# Sequence Changes in a Minibinder against a Phage-Related Protein from Pseudomonadota

The target is a phage-related protein from Pseudomonadota, and the sequence used may be a single domain of it.

Target sequence: MKKISAHFFKTDSGNQPVKEWLLMLGDPDKKIIGQDIKSIEFGWPRDYQPPTLVKNLHGKVNEVRSNISDGRIARVLFAVIDQKMVLLHGFVKKSQKTPKADLDLAKSRLRDYERG

Starting binder, 70 residues: ESALEIAKKIFKDIKSMSDKELAKKYGVSEDKAHQLFQKGLNLENSEDEEDAEEDLADFLEYLKELEAAQ

The predicted pose of the binder on its target:
């Protein structure tokens, strides 16, 4: 029984940047990220495992951190709005904090989503 | 006691509470209560000293904001 449901953010032009990004990843990496997103869908707000799967970055913007192939970390930025896990931005970094540019992009997309 | 030790004690109490109980405690919405819990969890799981300092400041600033709203 899902607590929230994942939804791809759609730009004004109809693009779904997280969906497109996921399609560019290899199948094993997509599966890992999908399983982590599913864990959040079923366990939100506190019952997903491990508890460190999600980091709150700023306001409503959160980050899923998935350990994918070759020691990389996939990061999917999302917000929960009206029982929807809105997937705002996806990228891969080996380590380090979420870059300001990626956080700002996610914040901008969240503002767009809430207006629309 | 250091600020970090005080924050850890506060988070132990927060961690034991549901979002509804926490919302009642601080007189805020459940969304804001959940954000307080999330910021405490960030602090508990900080990866290094720089992240811990940042997460501590973030947690304490948000806690002060909620307390001021009462």
């Amino acid at each position: 029984m899902k607590k929230i449901s994942a939804h791809f953010f759609k730009t004004d032009s109809g693009n779904q940047p997280v969906k497109e990004w996921l399609l560019m990843l290899g199948d094993p990496d997509k599966k890992i990220i999908g399983q982590d997103i599913k864990s959040i869908e079923f366990g939100w707000p506190r019952d997903y495992q491990p508890p460190t799967l999600v980091k709150n970055l700023h306001g409503k913007v959160n980050e899923v951190r998935s350990n994918i192939s070759d020691g990389r970390i996939a990061r999917v930025l999302f917000a929960v709005i009206d029982q929807k896990m809105v997937l705002l931005h996806g990228f891969v970094k080996k380590s380090q904090k979420t870059p300001k540019a990626d956080l700002d992009l996610a914040k901008s997309r969240l503002r767009d989503y809430e207006r629309g | 006691e250091s600020a970090l030790e005080i924050a850890k004690k506060i988070f132990k109490d927060i961690k034991s509470m549901s979002d509804k109980e926490l919302a009642k405690k601080y007189g805020v919405s459940e969304d804001k209560a959940h954000q307080l819990f999330q910021k405490g969890l960030n602090l508990e799981n900080s990866e290094d000293e720089e992240d811990a300092e940042e997460d501590l400041a973030d947690f304490l600033e948000y806690l002060k904001e909620l307390e001021a709203a009462q």

All structures and binding outcomes given here are computed predictions; none was measured in an assay.

1. The first mutant carries two substitutions in the binder's third helix, Q to S at position 38 and N to D at position 45. Looking at the pair, the predicted binding verdict is unfavorable. The parent, here the starting design, has no reliably modelled placement on the target, and neither does the mutant. Contacts therefore cannot explain the result, nor can the two substitutions be told apart. Neither is carried forward.

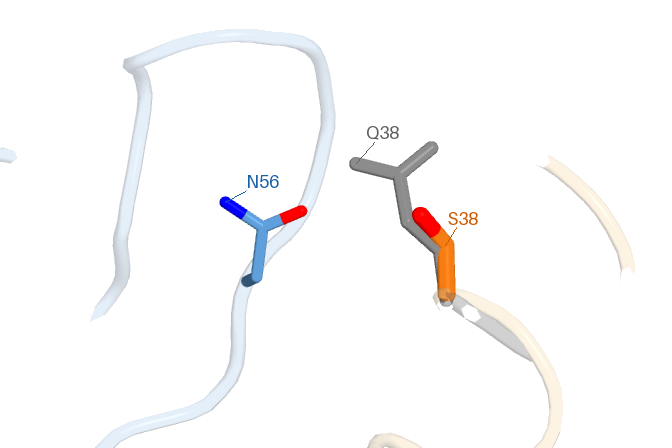
Close-up of Q to S at position 38, with the old side chain in gray, the new one in orange and the target's N56 in blue; the old binder is laid onto the new pose. The close-ups each come from a single predicted structure, whose polar contacts are dashed; the discussion ignores those that don't recur across predictions.

2. The next substitution is S to N at position 46, in the loop between the binder's third and fourth helices. With it, the binder is predicted to bind the target less avidly. Both side chains are small, polar and uncharged, so the chemical change is modest. The complex is still not modelled with confidence before or after, and the contacts offer no reason for the decline. The parent keeps S46.

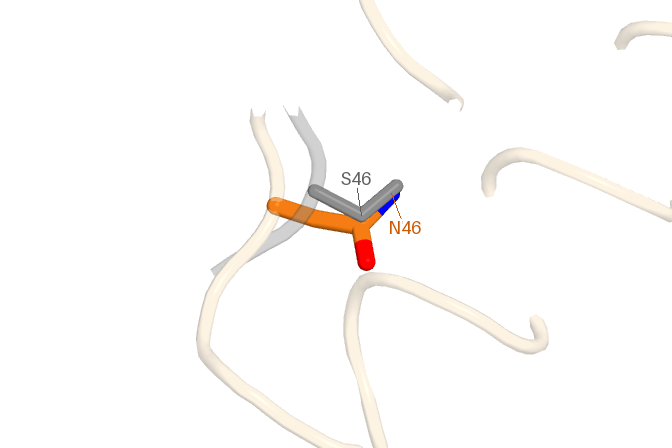
Close-up of S to N at position 46, where no target residue is close enough to be drawn.

3. This mutant combines Q to F at position 35 with F to D at position 37, both in the third helix. The pair is a predicted loss for binding. One substitution adds an aromatic ring and the other removes one, putting an acid in its place. With no trustworthy pose on either side of the comparison, it remains open which of them does the harm, or how. The parent is still the starting design.

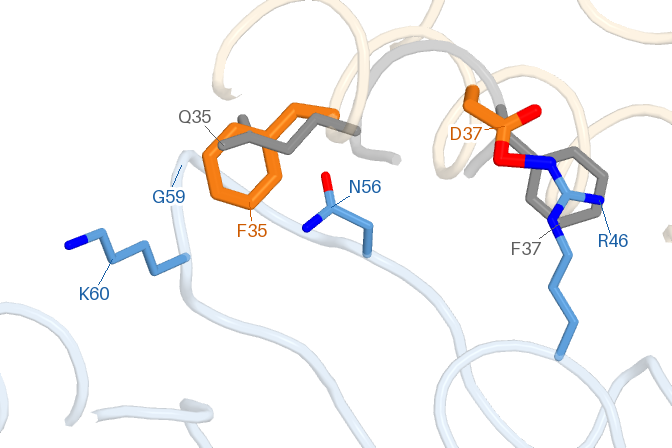
Close-up of Q to F at position 35 and F to D at position 37, with the target's R46, N56, G59 and K60 drawn.

4. The substitution is H to F at position 34, again in the third helix. The variant's predicted engagement with the target likely intensifies. H34 has no dependable contacts to describe in the parent, whereas F34 is modelled with its ring against the target's W44 and P45. A plausible reason is that F, more hydrophobic than H, is better suited to these largely nonpolar neighbors. H34F is carried forward, and the mutant becomes the parent.

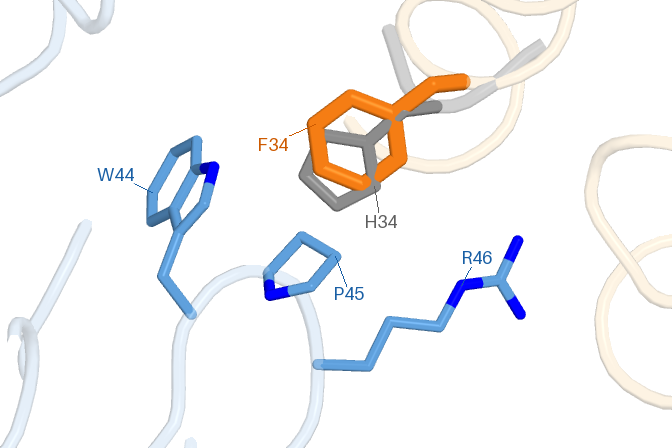
Close-up of H to F at position 34, with the target's W44, P45 and R46 drawn.

5. The first helix is changed next, with K to Q at position 15. This variant, modelled in complex with the target, is seemingly a weaker binder. In the parent, K15 only grazes the target's R46; in the mutant, Q15 has no reliable placement. Removing a positive charge near an arginine might have been expected to help, so the contacts do not explain the outcome. K15 is retained.

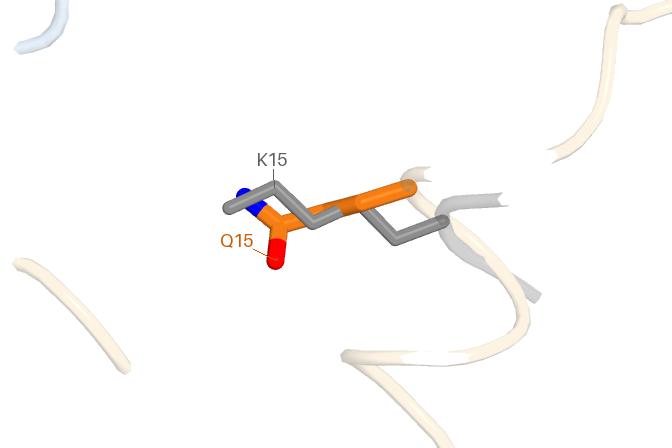
Close-up of K to Q at position 15, where no target residue is close enough to be drawn.

6. A change is made to the binder at two places: F to Q at position 37 in the third helix, and E to A at position 54 in the fourth. The predicted outcome for binding is a steep decline. In the parent, F37 lies against the target's R46, while E54 forms a salt bridge with the target's K97. Neither contact can be read with confidence in the mutant. The loss may reflect the removal of an aromatic ring and an acid together, but their shares cannot be separated. The parent is unchanged.

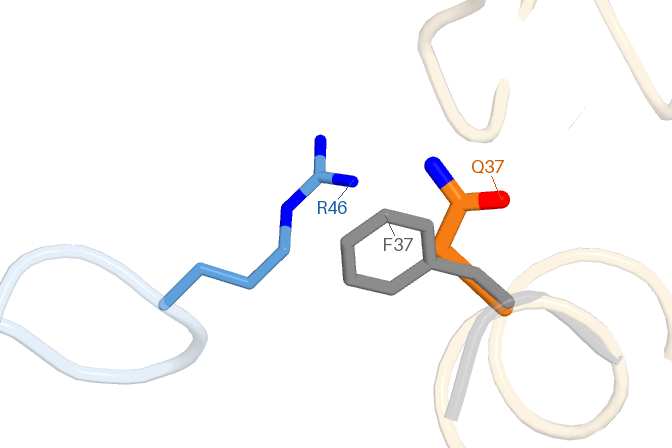
Close-up of F to Q at position 37, with the target's R46 drawn.

7. In the loop before the fourth helix, D is replaced by W at position 48. Looking at this substitution, the predicted binding verdict is strongly unfavorable. D48 makes only slight contact with the target's Q96 in the parent, so little is visibly given up there, yet the mutant no longer has a confident pose. One possible reason is bulk: W is far larger than D and may be hard to accommodate in this loop. D48 stays.

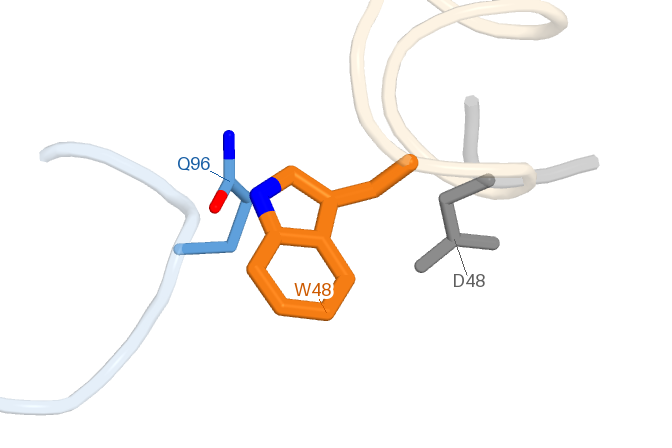
Close-up of D to W at position 48, with the target's Q96 drawn.

8. Two substitutions are made together, Q to D at position 38 in the third helix and E to W at position 54 in the fourth. With them, the binder may well bind the target far less avidly, according to the prediction. Q38 hydrogen-bonds to the target's N56 and N62 and rests against N56, and E54 pairs with the target's K97. The mutant's pose is too uncertain to show what replaces these contacts. The shorter D may not reach as Q does, but W at position 54 could equally be at fault. Neither is kept.

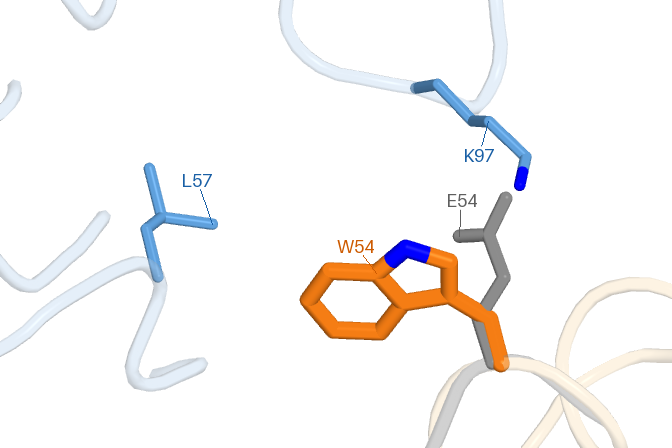
Close-up of E to W at position 54, laid onto the earlier design's pose, with the target's L57 and K97 drawn.

9. The third helix is altered by K to Y at position 39. This is a large predicted loss for binding. K39 hydrogen-bonds to the target's N56 in the parent, and no dependable contact replaces that bond in the mutant. The likely reason is that a rigid aromatic ring is a poor stand-in for a flexible, charged chain at this point. K39 remains in the parent.

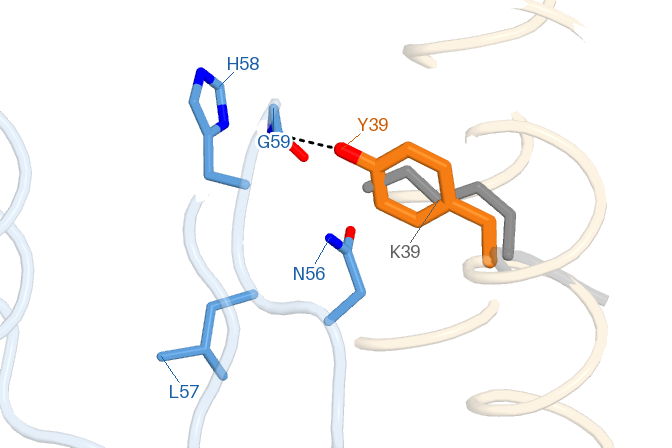
Close-up of K to Y at position 39, with the target's N56, L57, H58 and G59 drawn.

10. The substitution is F to Y at position 37, in the third helix. The variant's engagement with the target likely intensifies, as modelled. The aromatic ring still lies against the target's R46, and at a distance the binder's E50 gains a salt bridge with the target's K97. Y keeps the ring and adds a polar hydroxyl, which may suit the neighborhood of an arginine, though the contact itself looks much the same. F37Y joins H34F in the new parent.

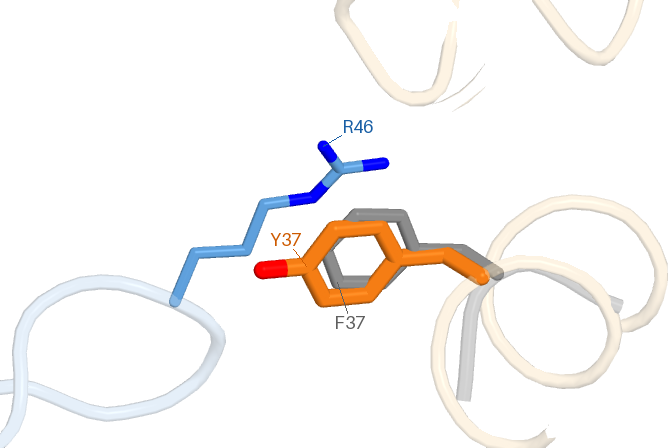
Close-up of F to Y at position 37, with the target's R46 drawn.

11. Position 35 in the third helix is changed from Q to K. This variant, modelled in complex with the target, is seemingly a much weaker binder. In the parent, the Q35 side chain hydrogen-bonds to the backbone of the target's G59; the mutant has no confident pose in which to look for a replacement. A likely contributor is charge, since K brings a positive group to a target surface that already carries K60 close by. The parent keeps Q35.

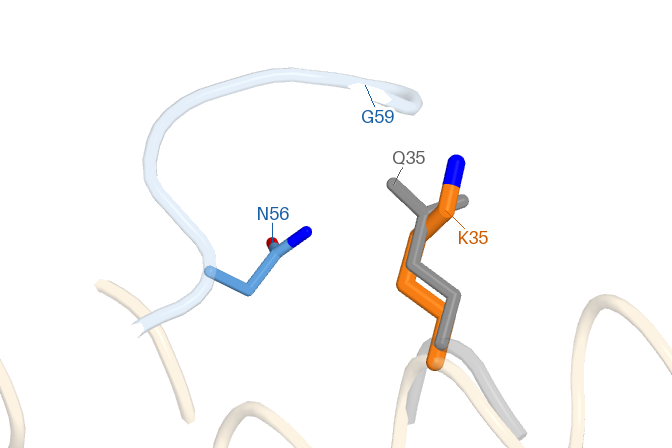
Close-up of Q to K at position 35, with the target's N56 and G59 drawn.

12. A change is made to the binder: N to E at position 42, in the third helix. The predicted outcome for binding is a marked decline. N42 sits against the target's K55, and its side chain hydrogen-bonds to the backbone of N56. E42 might be expected to welcome a lysine, yet the mutant's pose is not dependable. The longer, charged side chain perhaps cannot take the place of the compact amide. N42 is retained.

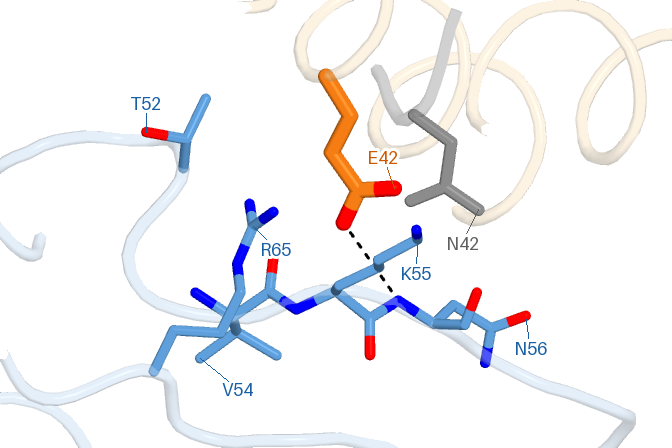
Close-up of N to E at position 42, with the target's T52, V54, K55, N56 and R65 drawn.

13. This mutant pairs Q to L at position 35 in the third helix with A to K at position 57 in the fourth. Looking at the two together, the predicted binding verdict is favorable. The hydrogen bond from Q35 to the backbone of the target's G59 is given up, and L35 makes only light contact with N56 and G59. Position 57 has no lasting contact with the target before or after. The contacts thus do not account for the gain, and neither substitution can claim it alone. Both enter the new parent.

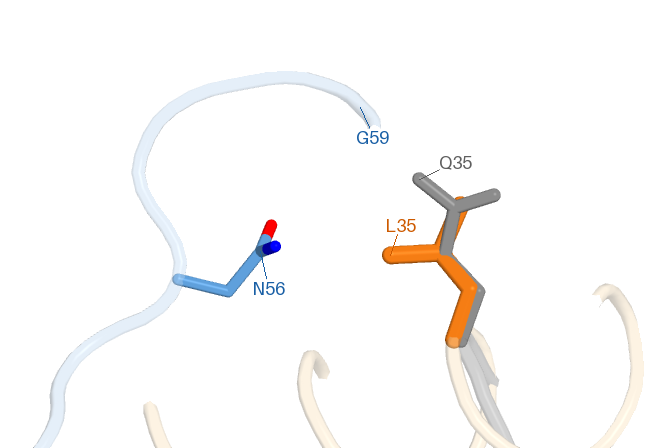
Close-up of Q to L at position 35, with the target's N56 and G59 drawn.

14. The mutant carries D to H at position 48, in the loop, and E to I at position 50, at the fourth helix. With both, the binder may well bind the target far less avidly, the prediction suggests. D48 loses its hydrogen bond to the target's Q96, and E50 loses its salt bridge with the target's K97. A new hydrogen bond from the binder's K39 to N56 does not make up for this. Removing two acids beside a lysine is a reasonable explanation, although the pair leaves their shares unresolved. The parent stands.

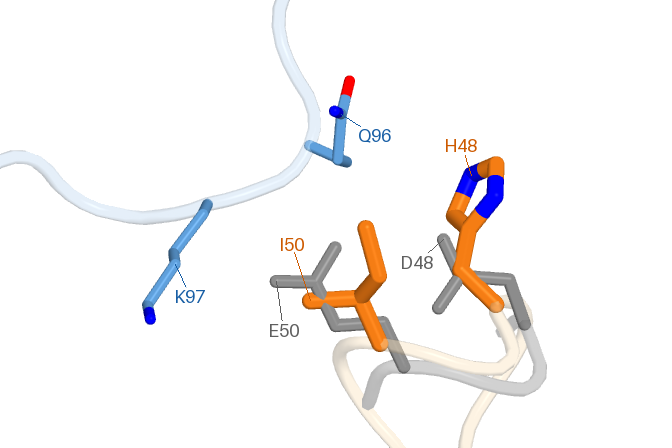
Close-up of D to H at position 48 and E to I at position 50, with the target's Q96 and K97 drawn.

15. L to S at position 41 in the third helix is combined with E to R at position 47 in the loop. The pair is a predicted gain for binding. L41 touches the target's Y48 and P51 only lightly, and S41 has no steady contact. E47 gives up a salt bridge with the target's R65; R47 instead lies against R65, with R75 also near, and hydrogen-bonds to Q96. The binder's N45 now rests against P51, losing its hydrogen bond to that residue's backbone. Like charges in proximity should be costly, so the new contacts explain the gain only in part. Both substitutions are carried forward.

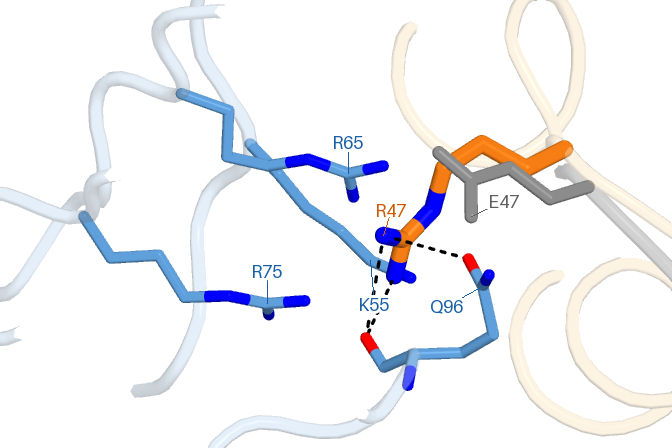
Close-up of E to R at position 47, with the target's K55, R65, R75 and Q96 drawn.

16. The same loop position is changed again, from R to Q at position 47. The variant's engagement with the target likely fades, as predicted. Q47 relieves the crowding of positive charge near the target's R65 and R75, but it only skims R65 and loses the hydrogen bond to Q96. The shorter side chain probably offers too little contact to repay the loss. The parent keeps R47.

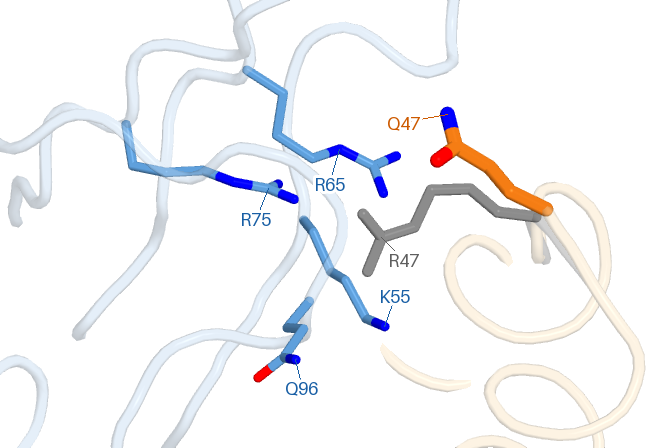
Close-up of R to Q at position 47, with the target's K55, R65, R75 and Q96 drawn.

17. In the third helix, F is replaced by N at position 34. This variant, modelled in complex with the target, is seemingly a much weaker binder. The ring of F34 lies against the target's W44 and P45, whereas N34 only brushes W44, P45 and R46. Nearby, the binder's Q38 leaves N56 and N62 for Y48 and the backbone of P45, while K39 bonds to N56. The small polar side chain likely cannot replace the hydrophobic contact of the ring. F34 is retained.

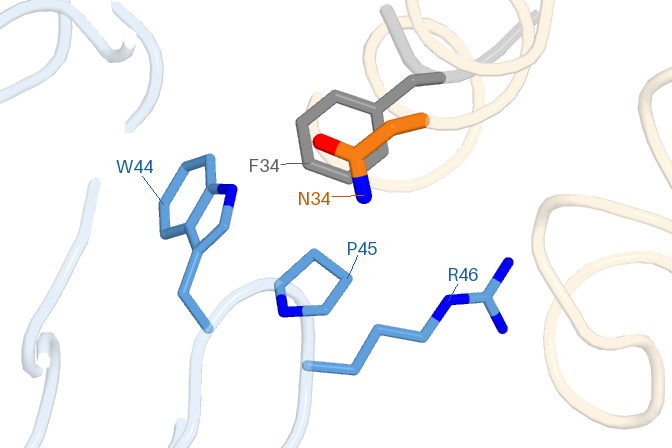
Close-up of F to N at position 34, with the target's W44, P45 and R46 drawn.

18. A change is made to the binder's fourth helix: E to H at position 54. The predicted outcome for binding is essentially no change. E54 loses its salt bridge with the target's K97, and H54 finds no steady contact in its place. The binder's R47 also no longer sits close to the target's R75. The loss may be tolerated because the binder's E50 still pairs with K97. With no advantage gained, the substitution is not adopted.

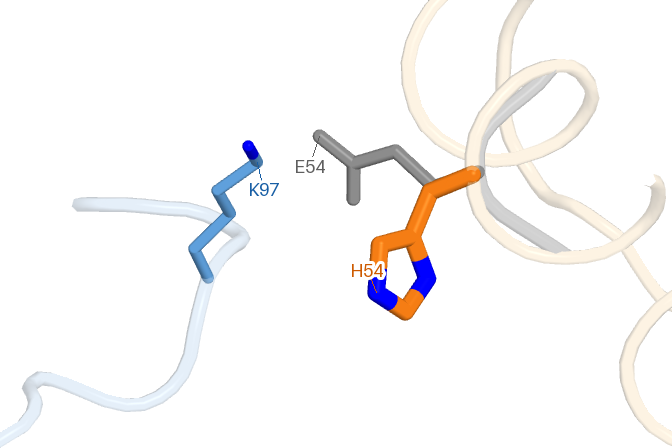
Close-up of E to H at position 54, with the target's K97 drawn.

The best design overall is therefore the parent formed by L41S and E47R, which also holds H34F, F37Y, Q35L and A57K. It is predicted to bind far better than the starting design, and its modelled interface is a confident one.

Final binder: ESALEIAKKIFKDIKSMSDKELAKKYGVSEDKAFLLYQKGSNLENSRDEEDAEEDLKDFLEYLKELEAAQ

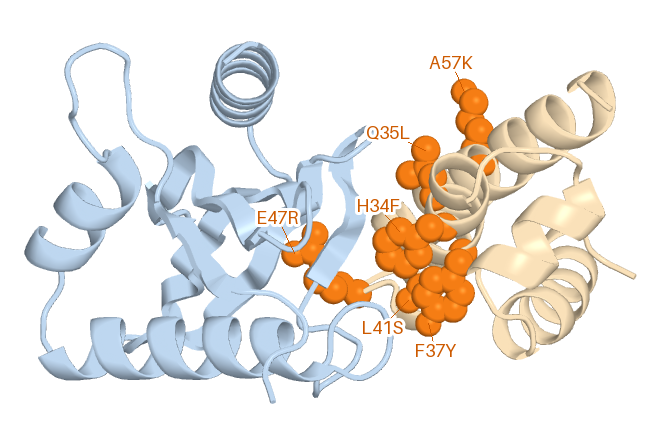
The whole final complex, with the target in pale blue, the binder in pale orange and the side chains that differ from the start shown as orange spheres.

What this target wants, so far as the predictions go, is a binder whose third helix carries most of the interface. Position 34 favors a hydrophobic aromatic side chain against the target's W44 and P45: F is preferred to both H and N. Position 37 also favors an aromatic beside R46, with Y ahead of F; the polar replacements there fared badly, but only in company with other changes. Around N56, the predictions favor keeping N42 and K39, each of which proved costly to replace alone. Q38 makes similar polar contacts, though its replacements were never tested singly. At position 35, K is best avoided, while L is acceptable alongside K57.

The target's many basic residues call for acids, but not everywhere. E50 pairs with K97, and losing it together with D48 is costly; D48 itself should not become W. E54 appears dispensable on its own while E50 remains. D19, D31 and D55 form salt bridges with the target's R46, K60 and K55, and are sensible to keep, though untested. Position 47 is the exception to the charge rule: R is favored over Q despite the arginines nearby, while its advantage over E is clouded by the accompanying change at position 41. K15 and S46 are also better left alone, for reasons the contacts do not reveal.